# Designing a minibinder against a Nocardia DUF3558 protein

Our target was a DUF3558 domain-containing protein from Nocardia.

Target sequence: MTVEGPARNIAATTLHATSSVVRTRLGPTLPELNFPRRTRTLNAELPAWRMDLAGKAAGLWDPCTGIPDEALHASNVDTASRESGIAGIEQSGWKIGGWRGPEYAITVYSTARTVDQFENKPGNVDFADVTITGRSGRRFRVAGASKHLNCNIVFPAQQGVIQLQVLVRAALDNPPDPCEILARIGENLVPWFPE

Starting binder: IDPDKELSGEELYEFLAQMPEGARNPKMFKKYKKVIKVNKEKASKVVKEIVKYLKKKDPEKPDFYQRFFDDLKSLIDLE

Backbone model:
């Protein structure tokens, strides 16, 4: 199973977003919203292989233990800030480690999903080929409010994908380029990612 | 807050603005995730407004909001 797409000249046509709500600009403090919701989670409809993914999530490489503190310290984040999951909440099908520093946060995700799934996800834009310490990956940004503050690379791995993300702090007045940061800190971190 | 109702922009702003403490509660976490998943673009715009407001009022808090939403957006639609 080999699929090396031809050159992807994706025009990450700059997405212009949506002109959502217009009818009322109630002033700066009153944005408009639309929540449907009551939703059913779909877990009850999962096929058996999805239950295997949950079991494989238990066996996924864990960035919180798989990256030494020395490499994270060299990447200018506080190793004591390590947090598993999102806000401490584990996510089924993922192993996630996050660290914060004075200018940016680093998040590393491990999942059984594929690079194609990341490329087909709406909102992942500006894909480009990248190589960090000899390891090939696909760099992209997440569209939306923090597009100028994030940069990501997903690397194929035997278990699925390892994703490295930099998110520059929103409070900075002159934020650095997250993709330049990612390329630099990737030299410290990517060698620890599993094959 | 009733996540089954259509909320006004004011209601969503107030709901999401409470997030730092609620995000660590598993039940509220699920509510935030559902809200963001269903209304990705509007929620993104509301979060941008919250971050702008907090940057002026409490510069320590915007990073949590930004990181929480971006981490969740990294997962949403990959289920």
């Amino acid at each position: 199973m080999t699929v090396e797409g031809p050159a992807r000249n994706i025009a990450a046509t700059t997405l212009h977003a949506t002109s959502s709500v217009v009818r009322t600009r109630l002033g700066p403090t009153l944005p408009e919203l639309n929540f449907p919701r009551r939703t059913r989670t779909l877990n009850a409809e999962l096929p058996a292989w999805r239950m295997d993914l949950a079991g494989k999530a238990a066996g996924l490489w864990d960035p919180c233990t798989g990256i030494p503190d020395e490499a994270l310290h060299a990447s200018n984040v506080d190793t004591a800030s390590r947090e598993s999951g999102i806000a401490g909440i584990e996510q089924s099908g993922w192993k996630i480690g996050g660290w914060r520093g004075p200018e940016y946060a680093i998040t590393v995700y491990s999942t059984a999903r594929t690079v194609d799934q990341f490329e087909n996800k709406p909102g992942n834009v500006d894909f480009a080929d990248v190589t960090i310490t000899g390891r090939s990956g696909r760099r992209f940004r997440v569209a939306g409010a923090s597009k100028h503050l994030n940069c990501n690379i997903v690397f194929p791995a035997q278990q699925g994908v390892i994703q490295l993300q930099v998110l520059v702090r929103a409070a900075l007045d002159n934020p650095p380029d997250p993709c330049e940061i990612l390329a630099r800190i990737g030299e410290n971190l990517v060698p620890w990612f599993p094959e | 807050i009733d996540p089954d109702k259509e909320l006004s922009g004011e209601e969503l702003y107030e709901f999401l603005a409470q997030m730092p403490e609620g995000a660590r509660n598993p039940k509220m976490f699920k509510k935030y995730k559902k809200v963001i998943k269903v209304n990705k673009e509007k929620a993104s715009k509301v979060v941008k407004e919250i971050v702008k407001y907090l940057k002026k009022k409490d510069p320590e808090k915007p990073d949590f909001y930004q990181r929480f939403f971006d981490d969740l957006k990294s997962l949403i639609d990959l289920e």

Nothing here was measured: every structure and every effect on binding is a prediction.

## Around the target's Ile86 and Trp94

Let's begin with p.Gly9Ala and p.Phe68Trp. Predicted affinity after these edits stood below that of the parent, our best design so far, which we kept. The binder's Gly9, in helix 1, had no lasting contact, while Phe68, in helix 4, lay against the target's Ile86 and Ala87. Tryptophan may have been too bulky there, but the mutant could not be placed reliably.

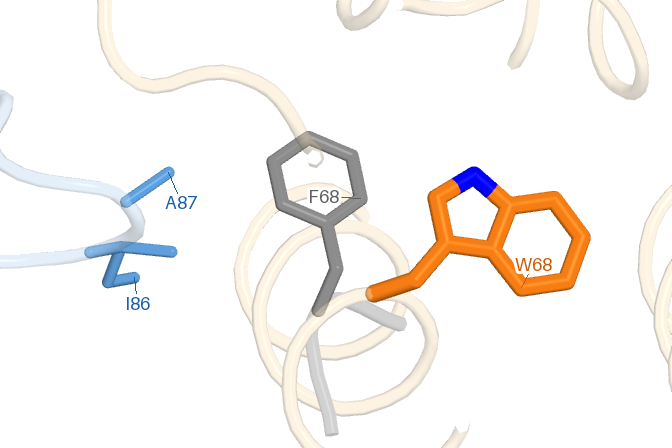
The p.Phe68Trp edit on the parent's pose beside target Ile86 and Ala87, with the old side chain gray, the new one orange and target residues blue. In every panel, a dashed line is a polar contact in that particular model; the text follows the consensus of the predictions, so the two can differ.

With p.Phe29Met and p.Leu75Asp in place, the binder was predicted to underperform the parent badly, and its pose was again uncertain. Phe29, in helix 2, had touched the target's Ile86, Ile89 and Gln91. Leu75, in helix 4, had nestled among target Ile86, Gln91, Trp94, Ile96 and Tyr109. Burying a charge in such greasy surroundings is costly, so aspartate was the likelier culprit.

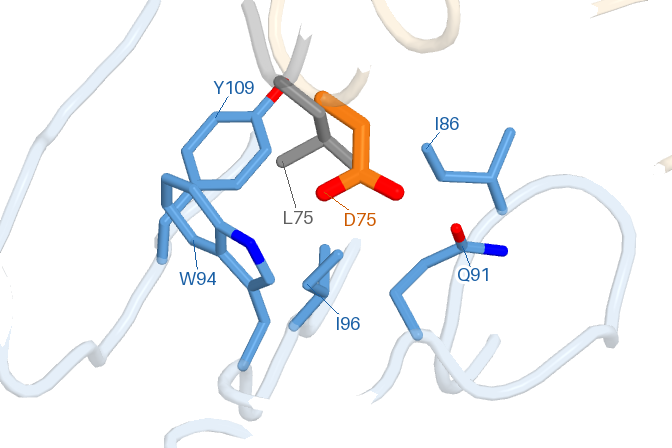
The p.Leu75Asp edit on the parent's pose, among target Ile86, Gln91, Trp94, Ile96 and Tyr109.

For p.Ser44Asp, p.Ser74Val and p.Leu78Phe, the predicted binding outlook was strongly positive, and this mutant became the parent. In helix 3, Ser44 had only grazed the target's Gly144 and Ala145; aspartate packed against the first and hydrogen-bonded to the second's backbone. Binder position 74 traded a backbone hydrogen bond to target Lys121 for packing on Trp94 and Tyr109. In the binder's tail, Phe78 kept leucine's target neighbors, Trp94, Gln117, Phe118 and Lys121, and packed against Arg113 in place of a backbone hydrogen bond.

The pose shifted, separating binder Gln66 from target Leu167 and binder Leu75 from target Tyr109. Fuller coverage of the aromatic patch plausibly helped, but we cannot credit any single edit.

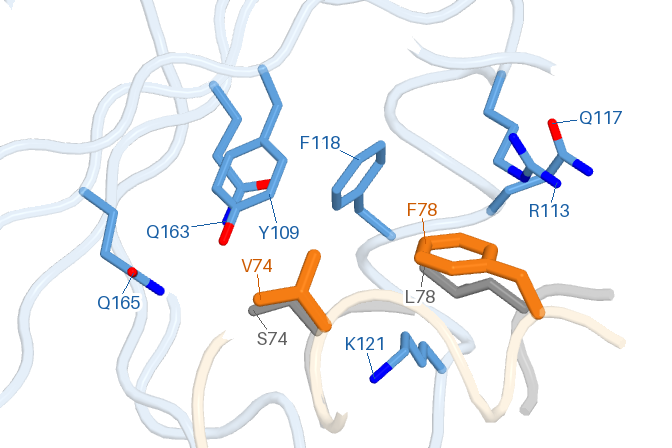
The p.Leu78Phe and p.Ser74Val edits near target Tyr109, Arg113, Gln117, Phe118 and Lys121, with the old binder laid onto the new pose.

## The binder's helix 4 and its flanks

Given p.Tyr53Phe, p.Arg67Asp and p.Asp71Phe, modelled binding dropped sharply, and the binder sat differently. In helix 3, position 53 lost its contact with target Ala7. Binder Arg67 had formed a salt bridge with target Glu83 and packed on Leu167 and, despite their shared charge, Arg100; aspartate merely brushed Arg100. Binder Phe71 touched target Ala87, giving up aspartate's packing on Ile86 and hydrogen bond to Tyr109. Losing both polar links probably hurt.

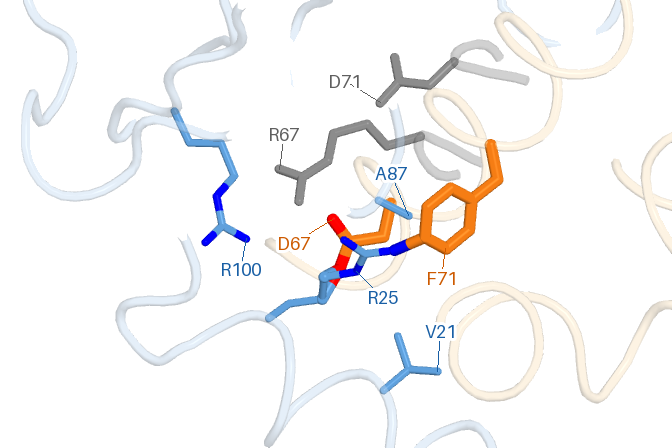
The p.Arg67Asp and p.Asp71Phe edits near target Val21, Arg25, Ala87 and Arg100, with the old binder laid onto the new pose.

What p.Glu21Gln and p.Pro26Glu produced was essentially unaltered predicted binding, so the parent stayed. In helix 1, position 21 lost only fleeting contact with target Ile10 and Thr14. In helix 2, Glu26 rested on target Ile89 as proline had, presumably through its carbon stem.

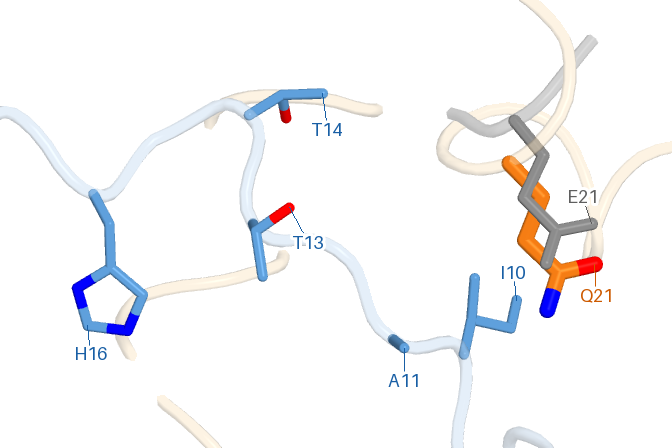
The p.Glu21Gln edit near target Ile10, Thr14 and His16.

Now take p.Asp71Glu alone. Relative to the parent, it made the predicted interaction stronger, and we carried it forward. The binder's side chain still packed on target Ile86, but its hydrogen bond moved from Tyr109 to Thr107. One more methylene apparently gave the same charge a better reach. Elsewhere, binder Asp44 gained packing on target Ala145, and binder Gln66 a hydrogen bond to target Ser146.

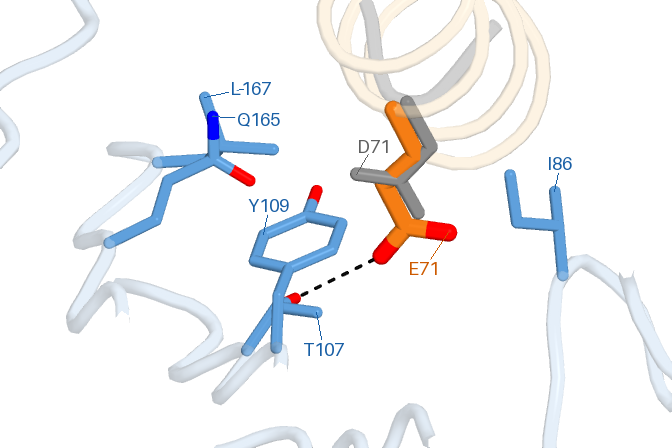
The p.Asp71Glu edit among target Ile86, Thr107, Tyr109, Gln165 and Leu167.

After p.Pro26Leu, p.Glu71Leu and p.Asp77Gln, computed affinity stood far below the parent's, with no dependable pose. Binder Pro26 had rested on target Ile89, and the tail's Asp77 had scarcely reached target Lys121. Leucine at 71 could not supply glutamate's hydrogen bond to target Thr107, which offered one possible explanation.

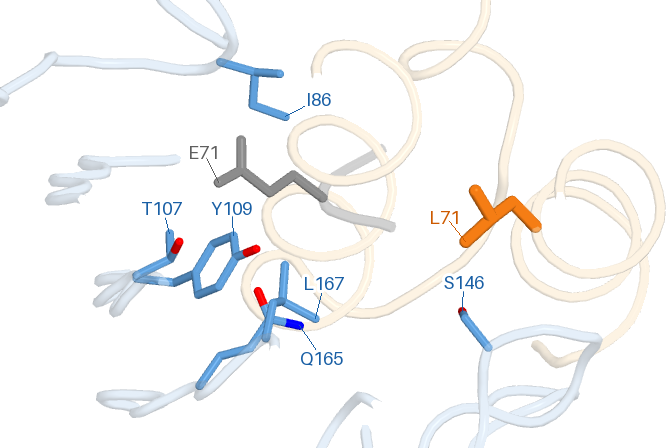
The p.Glu71Leu edit on the parent's pose, near target Ile86, Thr107 and Tyr109.

With p.Pro59Leu, p.Gln66Met and p.Phe68Met in place, the mutant roughly matched the parent in predicted binding and was set aside. The binder's loop position 59 stayed at the fringe of target Arg169 and Ala171. Met66 lost the hydrogen bond to target Ser146 but packed on Ala145 as well as Ser146 and Ala170. Met68 kept target Ala87 and let go of Ile86. Binder Asp70 gained packing on target Ser146 and a hydrogen bond to Gln165, so gains and losses may have cancelled.

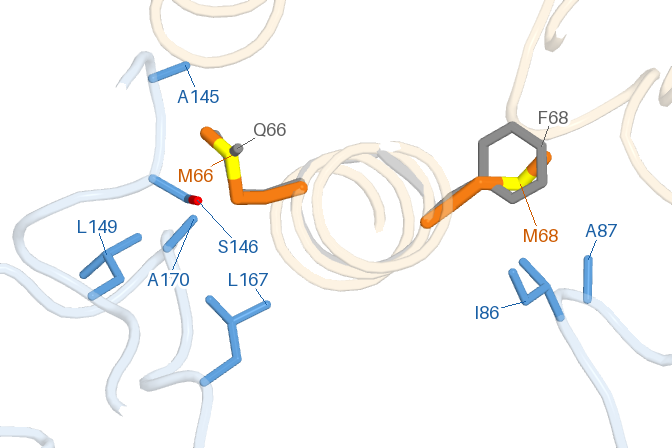
The p.Gln66Met and p.Phe68Met edits near target Ile86, Ala87, Ala145, Ser146 and Ala170.

For p.Pro26Phe, p.Glu71Ile and p.Phe78Tyr, the predicted outlook was strongly negative. Binder Phe26 hardly reached target Ile89, while Tyr78 kept all of phenylalanine's partners. Ile71 packed on target Ile86 and Tyr109 but lost the bond to Thr107. The pose moved, and despite gains along helix 4, binder Arg24 lost its hold on target Glu83 and Ala87. Notice that every hydrophobic replacement at 71 had accompanied a large predicted loss, though always alongside other edits.

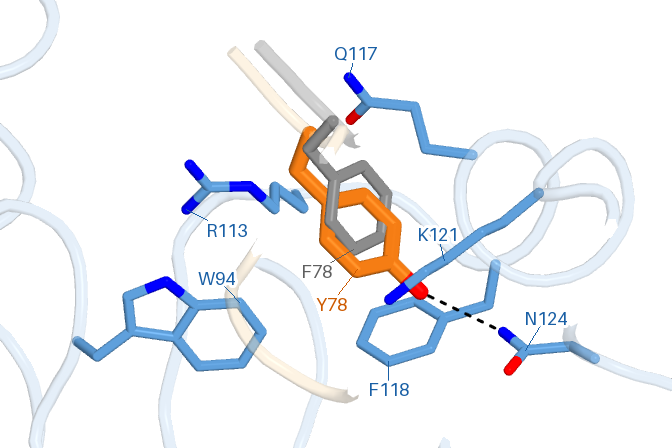
The p.Phe78Tyr edit among target Trp94, Arg113, Gln117, Phe118 and Lys121, with the old binder laid onto the new pose.

## The target's Glu83 loop and Ser146

Given p.Arg24Met, expected binding stayed about level, and we kept the parent. This helix 1 arginine had made a salt bridge with target Glu83, packed on Ala87 and hydrogen-bonded to its backbone. Methionine made only a backbone-to-backbone bond with Ala87, while a shift brought binder Phe29 against that alanine. This salt bridge therefore seemed dispensable.

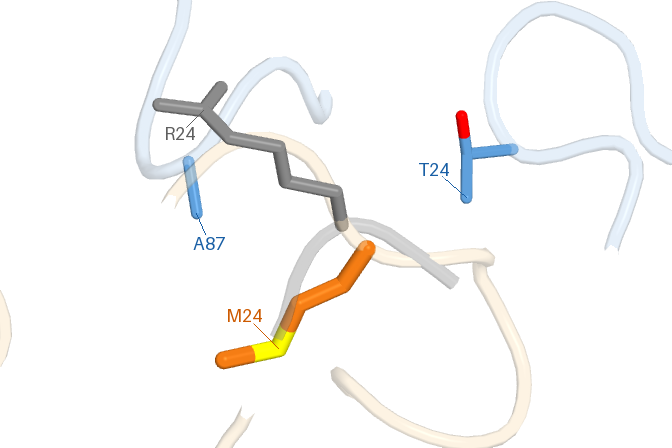
The p.Arg24Met edit near target Thr24 and Ala87, with the old binder laid onto the new pose.

What p.Arg24Leu and p.Phe68Trp produced was weaker predicted binding. Binder Leu24 only skimmed target Ala87, and Trp68 kept Ala87 but lost Ile86. As the pose shifted, binder Arg67 paired with target Glu83, and the contacts around target Lys121 were reshuffled. Both mutants carrying Trp68 had fared worse, suggesting a poor fit, although neither isolated it.

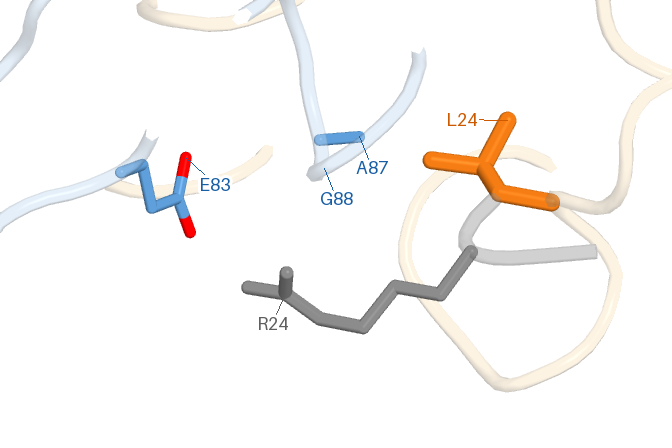
The p.Arg24Leu edit beside target Glu83, Ala87 and Gly88.

Relative to the parent, p.Phe29Val and p.Asp70Glu made the modelled interaction stronger, giving us a new parent. The small Val29 left target Ile86 and only brushed Ile89 and Gln91. In helix 4, Glu70 kept contact with target Leu167 and packed on Ser146 where aspartate had hydrogen-bonded. The binder resettled: Arg24 released target Glu83 and Ala87, while Gln66 gained packing on target Leu167 and Arg169 and a hydrogen bond to Val168's backbone. Better seating of helix 4 may have outweighed the losses, though the two edits' shares remained unknown.

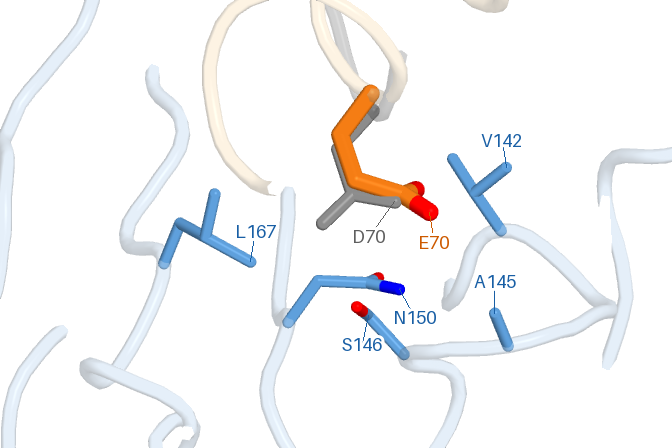
The p.Asp70Glu edit near target Val142, Ser146, Asn150 and Leu167, with the old binder laid onto the new pose.

## The binder's Leu75 and outer surface

Predicted affinity after p.Leu75Ile stood about level with the parent's, so we did not adopt it. Isoleucine, equally hydrophobic, touched the same target residues: Ile86, Gln91, Trp94 and Tyr109. With a shift in pose, binder Glu70 gained a hydrogen bond to target Ser146, and binder Val74 slipped off target Trp94.

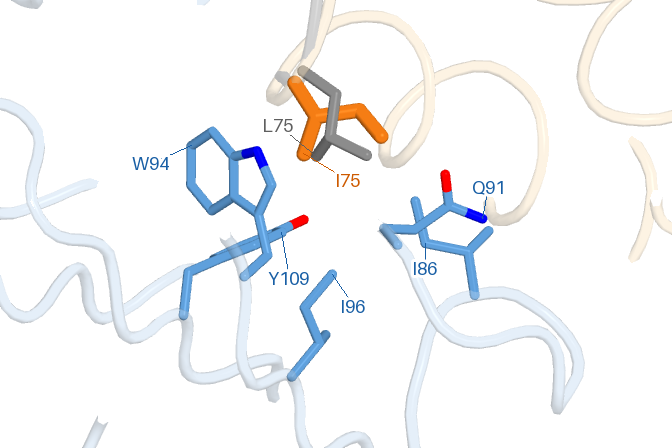
The p.Leu75Ile edit among target Ile86, Gln91, Trp94, Ile96 and Tyr109.

With p.Lys45Glu in place, the binder was predicted to roughly match the parent, which stayed. The pose moved, but this helix 3 position had no persistent target contact with either charge, which probably explained its tolerance.

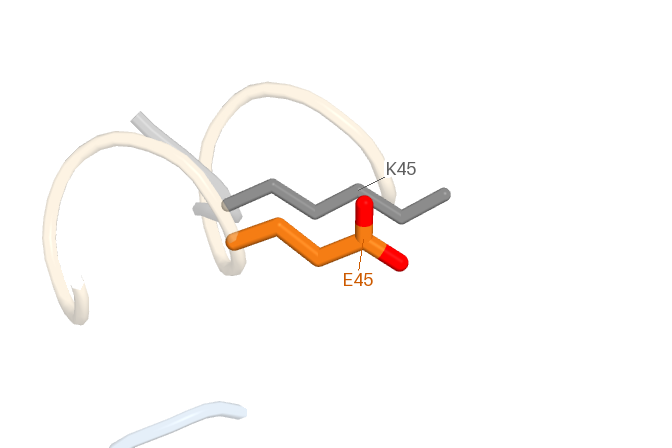
The p.Lys45Glu edit, with no target residue close enough to draw.

For p.Gly22Asn and p.Leu75Ile, the computed outlook was about neutral, and neither was kept. Position 22, in helix 1, remained uninvolved, and Ile75 again kept leucine's partners. In the shifted pose, target Glu83 swapped binder Arg67 for Arg24, which also bonded to target Ala87's backbone, while binder Val74 left target Trp94. The exchange looked roughly even.

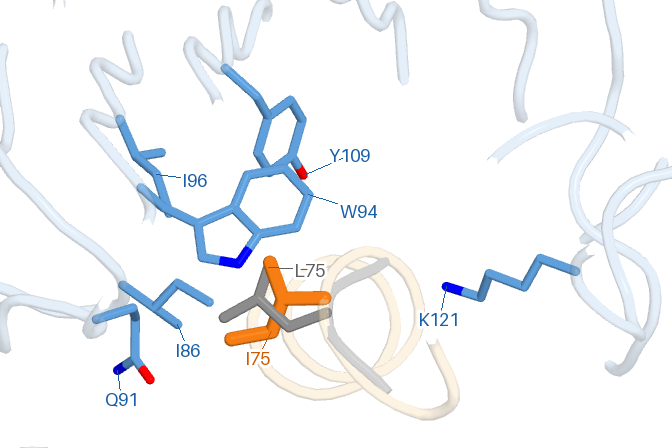
The p.Leu75Ile edit near target Ile86, Gln91, Trp94, Tyr109 and Lys121.

Given p.Met28Glu, predicted binding stayed about level, and the parent stood. The pose shifted, but neither side chain at this helix 2 position engaged the target steadily, so the new charge presumably had little to act on.

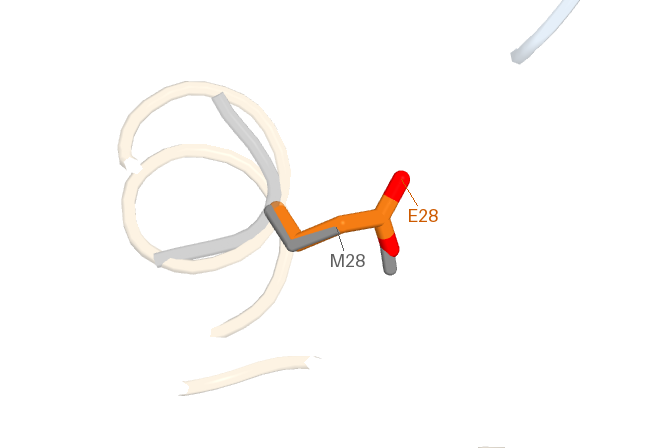
The p.Met28Glu edit, with the old binder laid onto the new pose and no target residue close enough to draw.

## The whole interface

Our best design combined p.Phe29Val, p.Ser44Asp, p.Asp70Glu, p.Asp71Glu, p.Ser74Val and p.Leu78Phe. It was predicted to bind far better than the starting binder, with a confidently modelled interface.

Final binder: IDPDKELSGEELYEFLAQMPEGARNPKMVKKYKKVIKVNKEKADKVVKEIVKYLKKKDPEKPDFYQRFFEELKVLIDFE

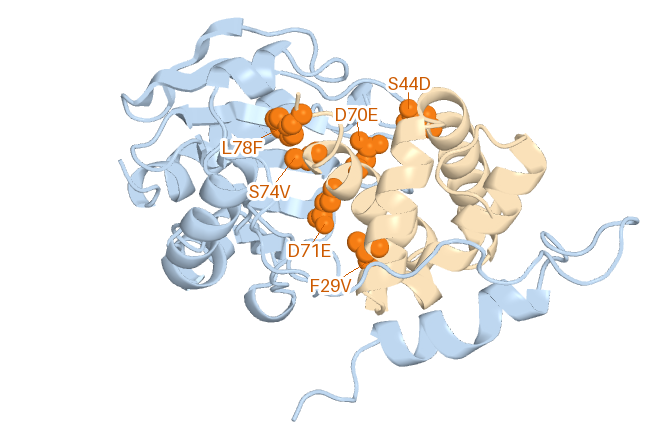
The final complex, with the target pale blue, the binder pale orange and side chains that differ from the start as orange spheres.

So what did this target want? The predictions favored an interface carried by the binder's helix 4 and tail. Hydrophobic Val74, Leu75 and Phe78 covered the target's Trp94, Tyr109 and Phe118 patch, with isoleucine tolerated at 75, and binder Phe68 lay on target Ile86 and Ala87.

Beside these, the predictions favored polar side chains with reach. The clearest case was binder Glu71, bonding to target Thr107. Binder Glu70 and Gln66 packed on target Leu167, binder Arg67 and Asp63 paired with target Glu83 and Arg169 respectively, and binder Asp44 bonded to target Ala145's backbone.

The predictions argued against hydrophobic residues at binder position 71, aspartate at 67 or 75, and tryptophan at 68, though each warning came from combined edits. The lone edits at binder positions 24, 28 and 45 made little predicted difference.